# Designing a minibinder against an ASCH domain-containing protein

The target is an ASCH domain-containing protein from Alphaproteobacteria.

Target sequence: MAEKRIIHGWLLDPEAREKLLALCPPRYGQVIAEHVTYKPGPEGAPLPDATDCLVVGRTDDGEGVEALVVSISGSTDRPHGSTWHITWSLAEGRRAKESNAVIAALGWEAFAQPHAITLIPGWWKWIEGH

Starting binder: NRFREEFEEMMREMGIEGEELVEQFMILMRLSLIMARRRGFSIEELRDSPEKREEFFRIVRENMGRYLADEEAFRRLFERWLRRQ

Here is the predicted structure of the unmutated complex.
């Protein structure tokens, strides 16, 4: 029986998304560029405010997983010990959930200038492959 | 995918089962090989030198350790794959 989950996080604002796609053209064919995931949580749970949201760098495993690294309120560190990010683009057969491990294993390259972005708090129902 | 099929067969032979664990090990194997390449470890070197394998695996642990649900099993998989090279 598939388990339903409520995923909390922030959606990348559509105008910010358009600008960021131009600044950071996706390297792989499946463009994602949708959100920053916070964590599972109960429906209606409050989200922390997301202030000073910046895209600060990029990771790319060279084999089909590309993600942008995000700082929120001055930190790239998630409370759970991983890194805030937006899965950016994927090659065929790769999945967004791989981004955490790619960042941890390979690190990321900082941009010379961070890019301010707008993140919109939200939640969604998710089962697999988000 | 020949890469995926090869490792799935090896994991099955080693008694490594479970959809989540198998998927995790697949991801970690790919990342380990990318790390080896970027850090200048050749496959021959890792296959043939216990000292280089220990050095490399320390790097793997430092960078991906929290994703290693069963570090000993993963290391056995990695070493088995090296022997086939």
């Amino acid at each position: 029986m598939a388990e339903k989950r409520i995923i909390h996080g922030w959606l990348l604002d559509p105008e910010a998304r358009e600008k960021l796609l131009a600044l950071c053209p996706p390297r792989y064919g499946q463009v994602i560029a949708e959100h920053v995931t916070y964590k599972p949580g109960p429906e209606g749970a409050p989200l922390p405010d997301a202030t000073d949201c910046l895209v600060v760098g990029r990771t790319d495993d060279g084999e089909g997983v590309e993600a942008l690294v995000v700082s929120i309120s001055g930190s790239t560190d998630r409370p759970h010990g991983s890194t805030w990010h937006i899965t950016w683009s994927l090659a065929e057969g790769r999945r967004a959930k791989e981004s955490n491990a790619v960042i941890a294993a390979l690190g990321w390259e900082a941009f010379a200038q961070p890019h301010a972005i707008t993140l919109i708090p939200g939640w969604w129902k998710w089962i697999e492959g988000h | 995918n020949r890469f995926r099929e090869e490792f799935e067969e090896m994991m099955r032979e080693m008694g490594i089962e479970g959809e989540e664990l198998v998927e995790q090990f697949m991801i970690l194997m790919r990342l380990s090989l990318i790390m080896a390449r970027r850090r200048g470890f050749s496959i021959e070197e890792l296959r043939d030198s216990p000292e280089k394998r220990e050095e490399f695996f320390r790097i793997v642990r430092e960078n991906m350790g929290r994703y290693l649900a069963d570090e000993e099993a993963f290391r056995r998989l990695f070493e088995r794959w090296l022997r086939r090279q």

All structures and binding outcomes here are computed predictions rather than measurements.

## The middle of binder helix 2

The first design makes two substitutions, Leu31Ala in helix 2 and Asn63Thr in helix 4. Binder Leu31 rests against target Ala101, Val102, Ala105 and Leu106, while Asn63 only grazes target Ala104 and Ala105.

Computed binding goes up, and this design becomes the parent, on which further substitutions are made. Ala31 touches only target Ala101, Thr63 stays peripheral, and binder Ile27 gains contact with target Lys97, although binder Arg30 loses its salt bridge to target Glu63. A smaller residue at 31 may let the helix settle better, but neither substitution can be credited alone.

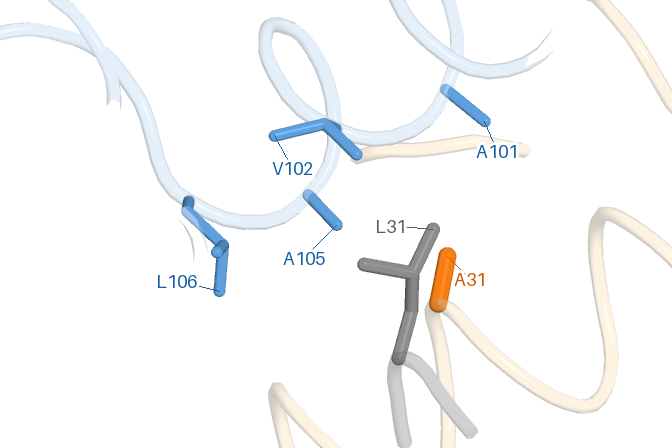
Leu31Ala beside target Ala101, Val102, Ala105 and Leu106, with the old side chain gray, the new one orange and target residues blue. In every panel, a dashed line is a polar contact in that particular model; the discussion ignores those that don't recur across predictions.

One turn along, Met35Ala shortens a side chain that lies against target Ala105 and Leu106. The calculation disfavors it, and the parent stays. Ala35 scarcely reaches either residue, so in this parent the loss of methionine probably leaves a nonpolar patch poorly covered.

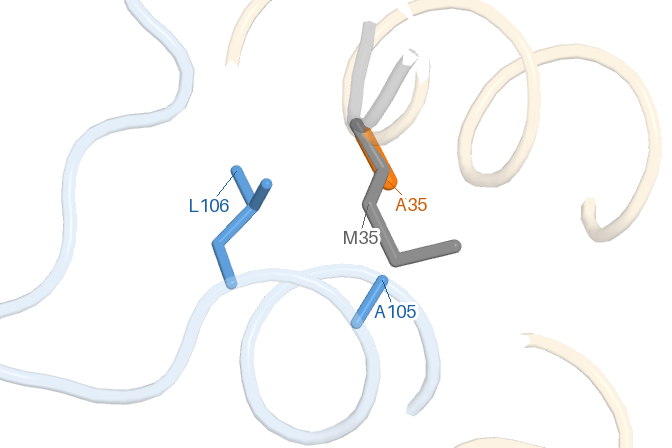
Met35Ala beside target Ala105 and Leu106.

## The binder's C-terminal end

Arg84Ser changes a helix 5 residue that has no lasting contact with the target. Computed binding is essentially unchanged, and Arg84 is kept. Serine finds no partner either, as expected this far from the interface.

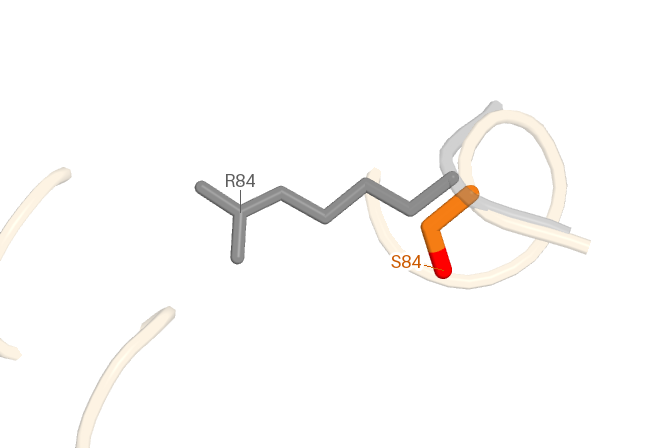
Arg84Ser, with no target residue near enough to be drawn.

## Charged patches and the helix 4 flank

The next design pairs Glu23Asp with Ile27Met. Binder Glu23 forms salt bridges with target Arg95 and Lys97 and also leans on that lysine, while Ile27 sits against target Lys97 and Glu98.

The pair is predicted to impair binding severely and is dropped. Asp23 keeps the salt bridges but lies near the like charge of target Glu128, and Met27 has the same partners as isoleucine. Charge repulsion could contribute, as could trading a compact, branched side chain for a flexible one, but such similar contacts do not readily explain so large a loss.

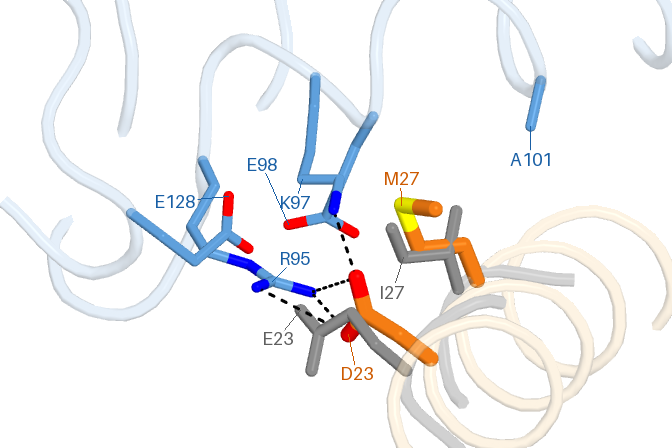
Glu23Asp and Ile27Met among target Arg95, Lys97, Glu98, Ala101 and Glu128.

Ile34Val comes with Thr63Asn, a return to the starting residue. Binder Ile34 fits against target Asp61, Glu63 and Leu106, whereas Thr63 merely brushes target Ala104 and Ala105.

Computed binding goes down, so neither is kept. Val34 retains only target Leu106, and Asn63 stays marginal. Valine may be too short to reach the carbon portions of the acidic side chains, though the reversion at 63 could share the cost.

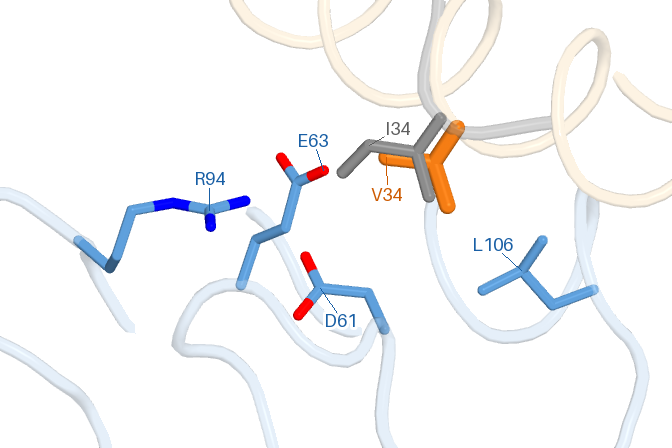
Ile34Val beside target Asp61, Glu63, Arg94 and Leu106.

On helix 4, Arg66Ala replaces a residue that hydrogen-bonds to the backbone of target Gly81. The calculation shows no real preference, and the parent stands. Ala66 has no steady contact, which suggests that the bond is worth little. Exposed hydrogen bonds often are, because water can satisfy both partners.

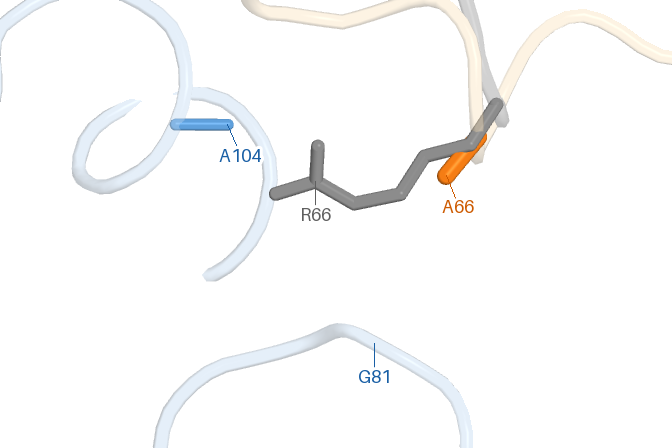
Arg66Ala near target Gly81 and Ala104.

## The target's acidic loop and neighboring helix

Arg30Trp and Ile34Leu alter adjacent turns of helix 2. Binder Arg30 lies against target Arg94 despite their shared charge, and Ile34 touches target Asp61, Glu63 and Leu106.

This design is strongly disfavored by the calculation and is set aside. Trp30 hydrogen-bonds to target Asp61 and contacts Glu63, while Leu34 meets target Asp61, Val102 and Leu106. Nearby, binder Arg37 loses its salt bridge to target Glu63, and binder Arg38 trades a hydrogen bond to the backbone of target Asp60 for one to that of Leu106. The new side chains may gain their contacts by disturbing more valuable ones along the loop.

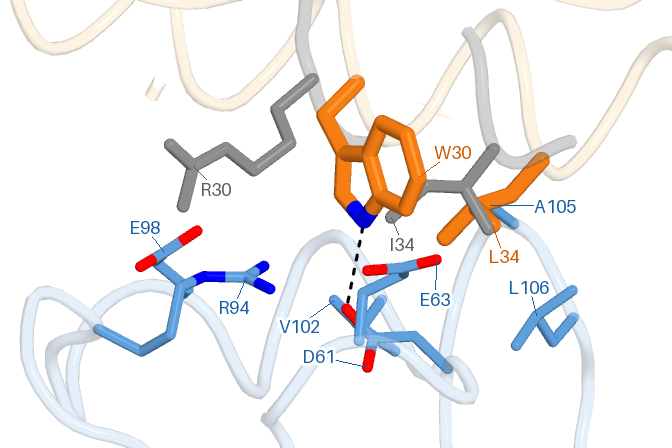
Arg30Trp and Ile34Leu with target residues including Asp61, Glu63, Arg94, Val102 and Leu106.

Another design combines Ile34His, Arg38Phe, Thr63Ile and Met64Leu. Like Ile34, binder Arg38 touches target Asp61 and Leu106, and it also hydrogen-bonds to the backbone of target Asp60 and Asp61. Met64 rests on target Ala105, which Thr63 only skims.

Computed binding falls sharply, and the parent is retained. The binder cannot be placed with confidence, so there are no new contacts to read. Phenylalanine cannot donate arginine's side-chain hydrogen bonds, a plausible cause, but any of the four substitutions could contribute.

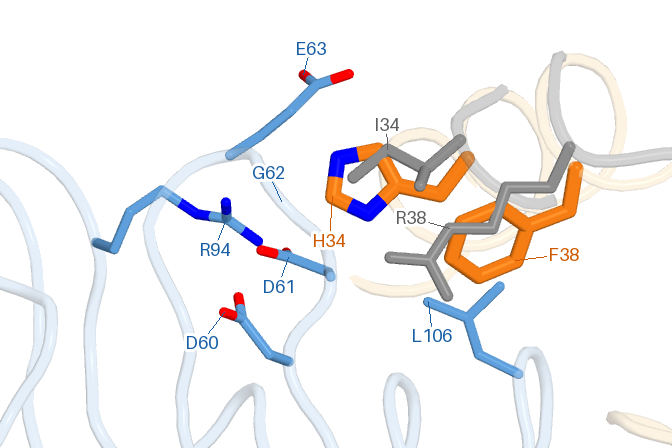
Ile34His and Arg38Phe laid onto the parent's pose, near target Asp60, Asp61, Gly62, Glu63, Arg94 and Leu106.

Arg4His, Ile27Val, Arg30Glu and Ala31Ser are made together. Binder Arg4 and Arg30 lie near the like charges of target Arg95 and Arg94, respectively. Ile27 contacts target Lys97 and Glu98, and Ala31 contacts target Ala101.

The set is predicted to impair binding greatly and is discarded. The binder shifts: Val27 moves to target Asn100 and Ala101, Ser31 meets target Ala101 and Ala105, and His4 and Glu30 hardly touch anything. Binder Glu19 and Glu20 find target Arg5 and His80, but binder Glu23 loses its salt bridges. Any benefit from removing like charges seems outweighed by losing the original fit.

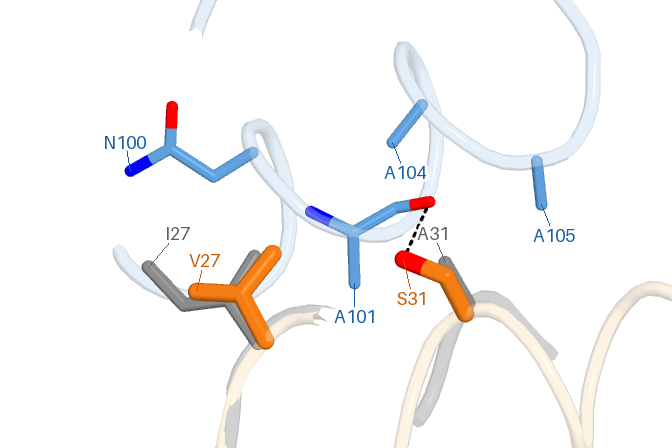
Ile27Val and Ala31Ser near target Asn100, Ala101, Ala104 and Ala105, with the parent laid onto the new pose.

Ile27Phe, made alone, changes the residue lying on target Lys97 and Glu98. Computed binding drops steeply, and isoleucine stays. No reliable bound arrangement emerges; the aromatic ring is probably too bulky for the space between the helices.

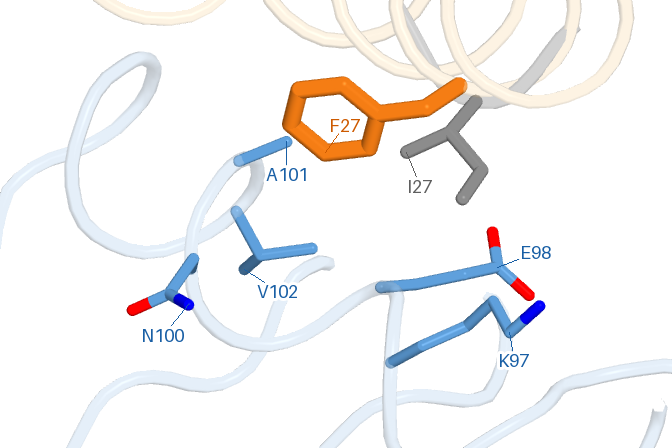
Ile27Phe laid onto the parent's pose, beside target Lys97, Glu98, Asn100, Ala101 and Val102.

## The two ends of the helix 2 contact

The next design carries Ser32Asn, Met35Ala, Gly65Pro and Ala73Lys. Of the old residues, only Met35 steadily touches the target, at Ala105 and Leu106.

The calculation favors the combination, and all four pass into the new parent. Ala35 now sits against target Ala105 and Leu106, Asn32 grazes target Ala105, and Pro65 and Lys73 make no steady contact. Binder Leu28 reaches target Ala101, Arg30 forms a salt bridge with target Glu98, and Arg39 hydrogen-bonds to the backbone of target Ala105. Binder Ile34 and Met64 let go of target Leu106 and Ala105, respectively.

Met35Ala is disfavored alone, so its companions matter. They may help helix 2 settle close enough for alanine to suffice, though which of them does so is unresolved.

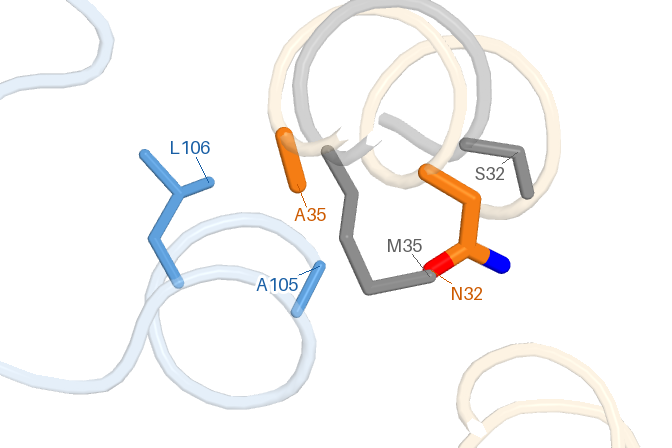
Ser32Asn and Met35Ala beside target Ala105 and Leu106.

At the other end, Glu23Tyr replaces the acid that bridges to target Arg95 and Lys97. Computed binding goes far down, and the parent stays. Tyr23 touches both residues and hydrogen-bonds to the arginine, but the binder shifts, pulling its Leu28 off target Ala101 and its Ala35 off target Leu106. A neutral ring appears to be a poor replacement for a negative charge here.

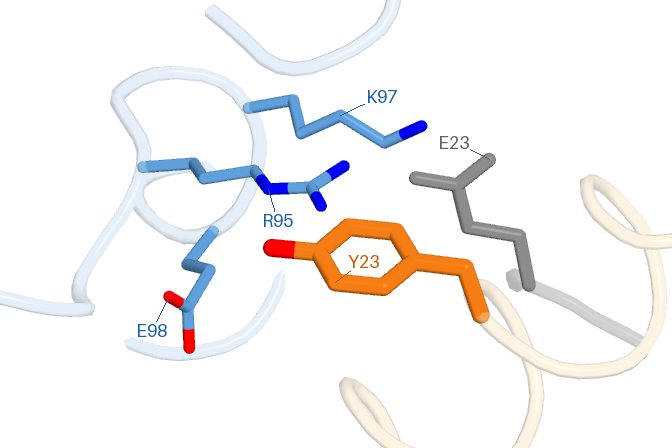
Glu23Tyr beside target Arg95, Lys97 and Glu98.

Ala35Trp is paired with Arg37His. In the parent, Ala35 nestles against target Ala105 and Leu106, and Arg37 forms a salt bridge with target Glu63. The calculation heavily disfavors the pair, and neither is kept. The binder's placement is too uncertain to give contacts. Tryptophan may crowd the target helix, while histidine, shorter and mostly neutral, is unlikely to preserve the bridge.

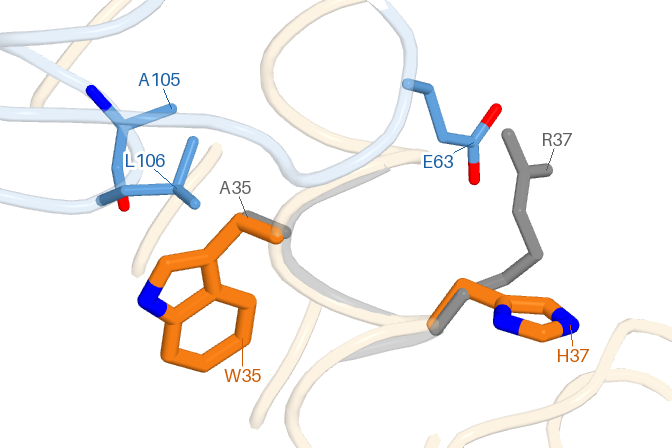
Ala35Trp and Arg37His laid onto the parent's pose, near target Glu63, Ala105 and Leu106.

Arg30Tyr and Ile34Glu follow. Binder Arg30 lies on target Arg94 and pairs with target Glu98, while Ile34 touches target Asp61 and Glu63. Computed binding suffers a large fall, leaving the parent in place. Again no trustworthy complex is predicted. Glu34 would put a negative charge beside two target acids, so repulsion is likely, although the tyrosine may also contribute.

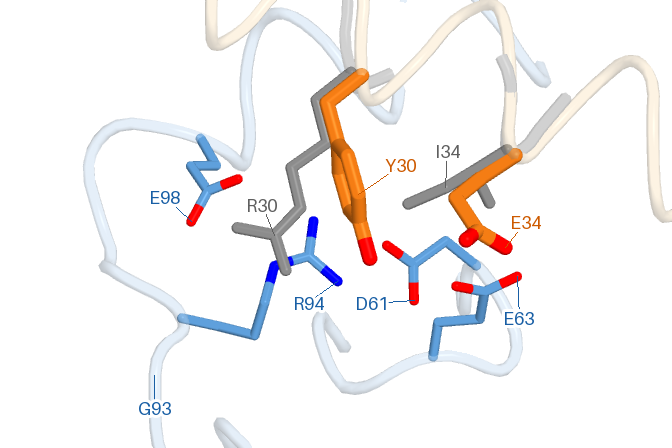
Arg30Tyr and Ile34Glu laid onto the parent's pose, near target Asp61, Glu63, Gly93, Arg94 and Glu98.

Glu23Trp returns to the binder's salt-bridge partner for target Arg95 and Lys97. It is predicted to impair binding severely and is not kept. Trp23 lies against both residues, and binder Arg30 and Arg39 lose their links to target Glu98 and Ala105. As with tyrosine, added surface apparently cannot make up for the missing charge.

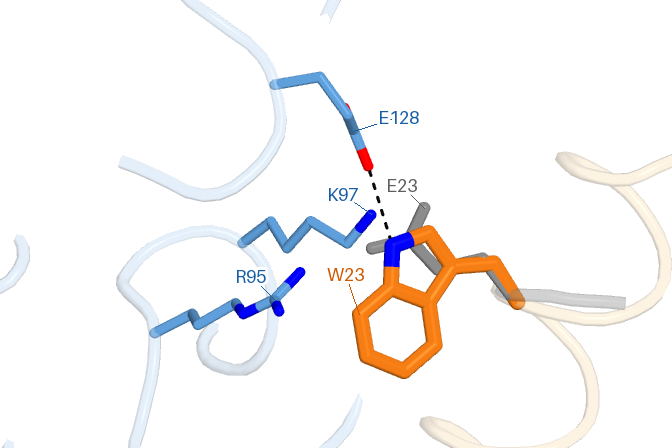
Glu23Trp near target Arg95, Lys97 and Glu128.

Glu23Asp, now made alone, changes the same glutamate, which bridges to target Arg95 and Lys97 and leans on the lysine. Computed binding goes up, and the substitution is kept. Asp23 preserves the salt bridges but no longer leans on the lysine, and binder Arg30 loses its bridge to target Glu98.

The contacts do not explain the gain, though a shorter acid may give up less freedom on binding. The result also points to Ile27Met as the likelier problem in the earlier pair, with the caution that the parent has since changed.

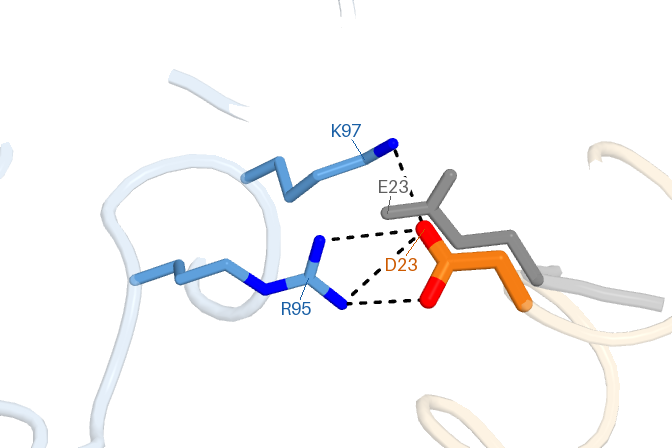
Glu23Asp beside target Arg95 and Lys97.

## The interface as a whole

This last design is the best overall, with computed binding far above the start. It carries Glu23Asp, Leu31Ala, Ser32Asn, Met35Ala, Asn63Thr, Gly65Pro and Ala73Lys.

Final binder: NRFREEFEEMMREMGIEGEELVDQFMILMRANLIAARRRGFSIEELRDSPEKREEFFRIVRETMPRYLADEEKFRRLFERWLRRQ

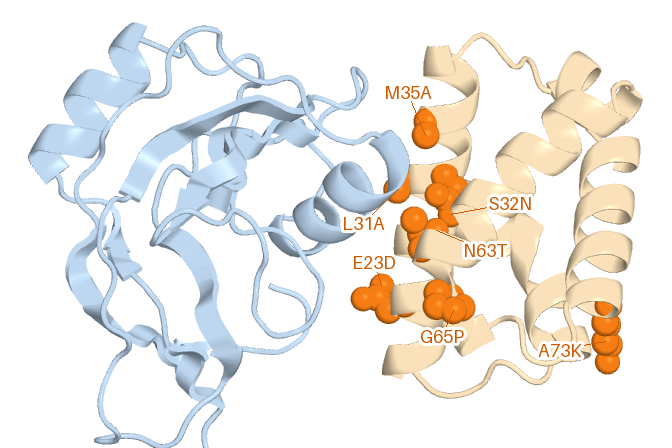
The final complex, with the target pale blue, the binder pale orange and side chains that differ from the start as orange spheres.

The predictions favor an interface carried by binder helix 2. Position 23 needs an acid facing target Arg95 and Lys97, preferably aspartate in the final setting. Isoleucine is preferred at 27, against target Lys97 and Glu98, and at 34, against target Asp61 and Glu63. Alanines at 31 and 35 suit target Ala101, Ala105 and Leu106, although both gains involve other substitutions, and Met35Ala alone is disfavored.

The favored designs also keep binder Arg30 beside target Arg94, and binder Arg37 and Arg38 at the acidic loop, though these positions, like 34, are varied only in combinations. Binder Arg66 and Arg84 seem to matter little. The predictions argue against aromatic rings at 23 and 27 and, less directly, against rings at 30, 35 and 38 or polar side chains at 34.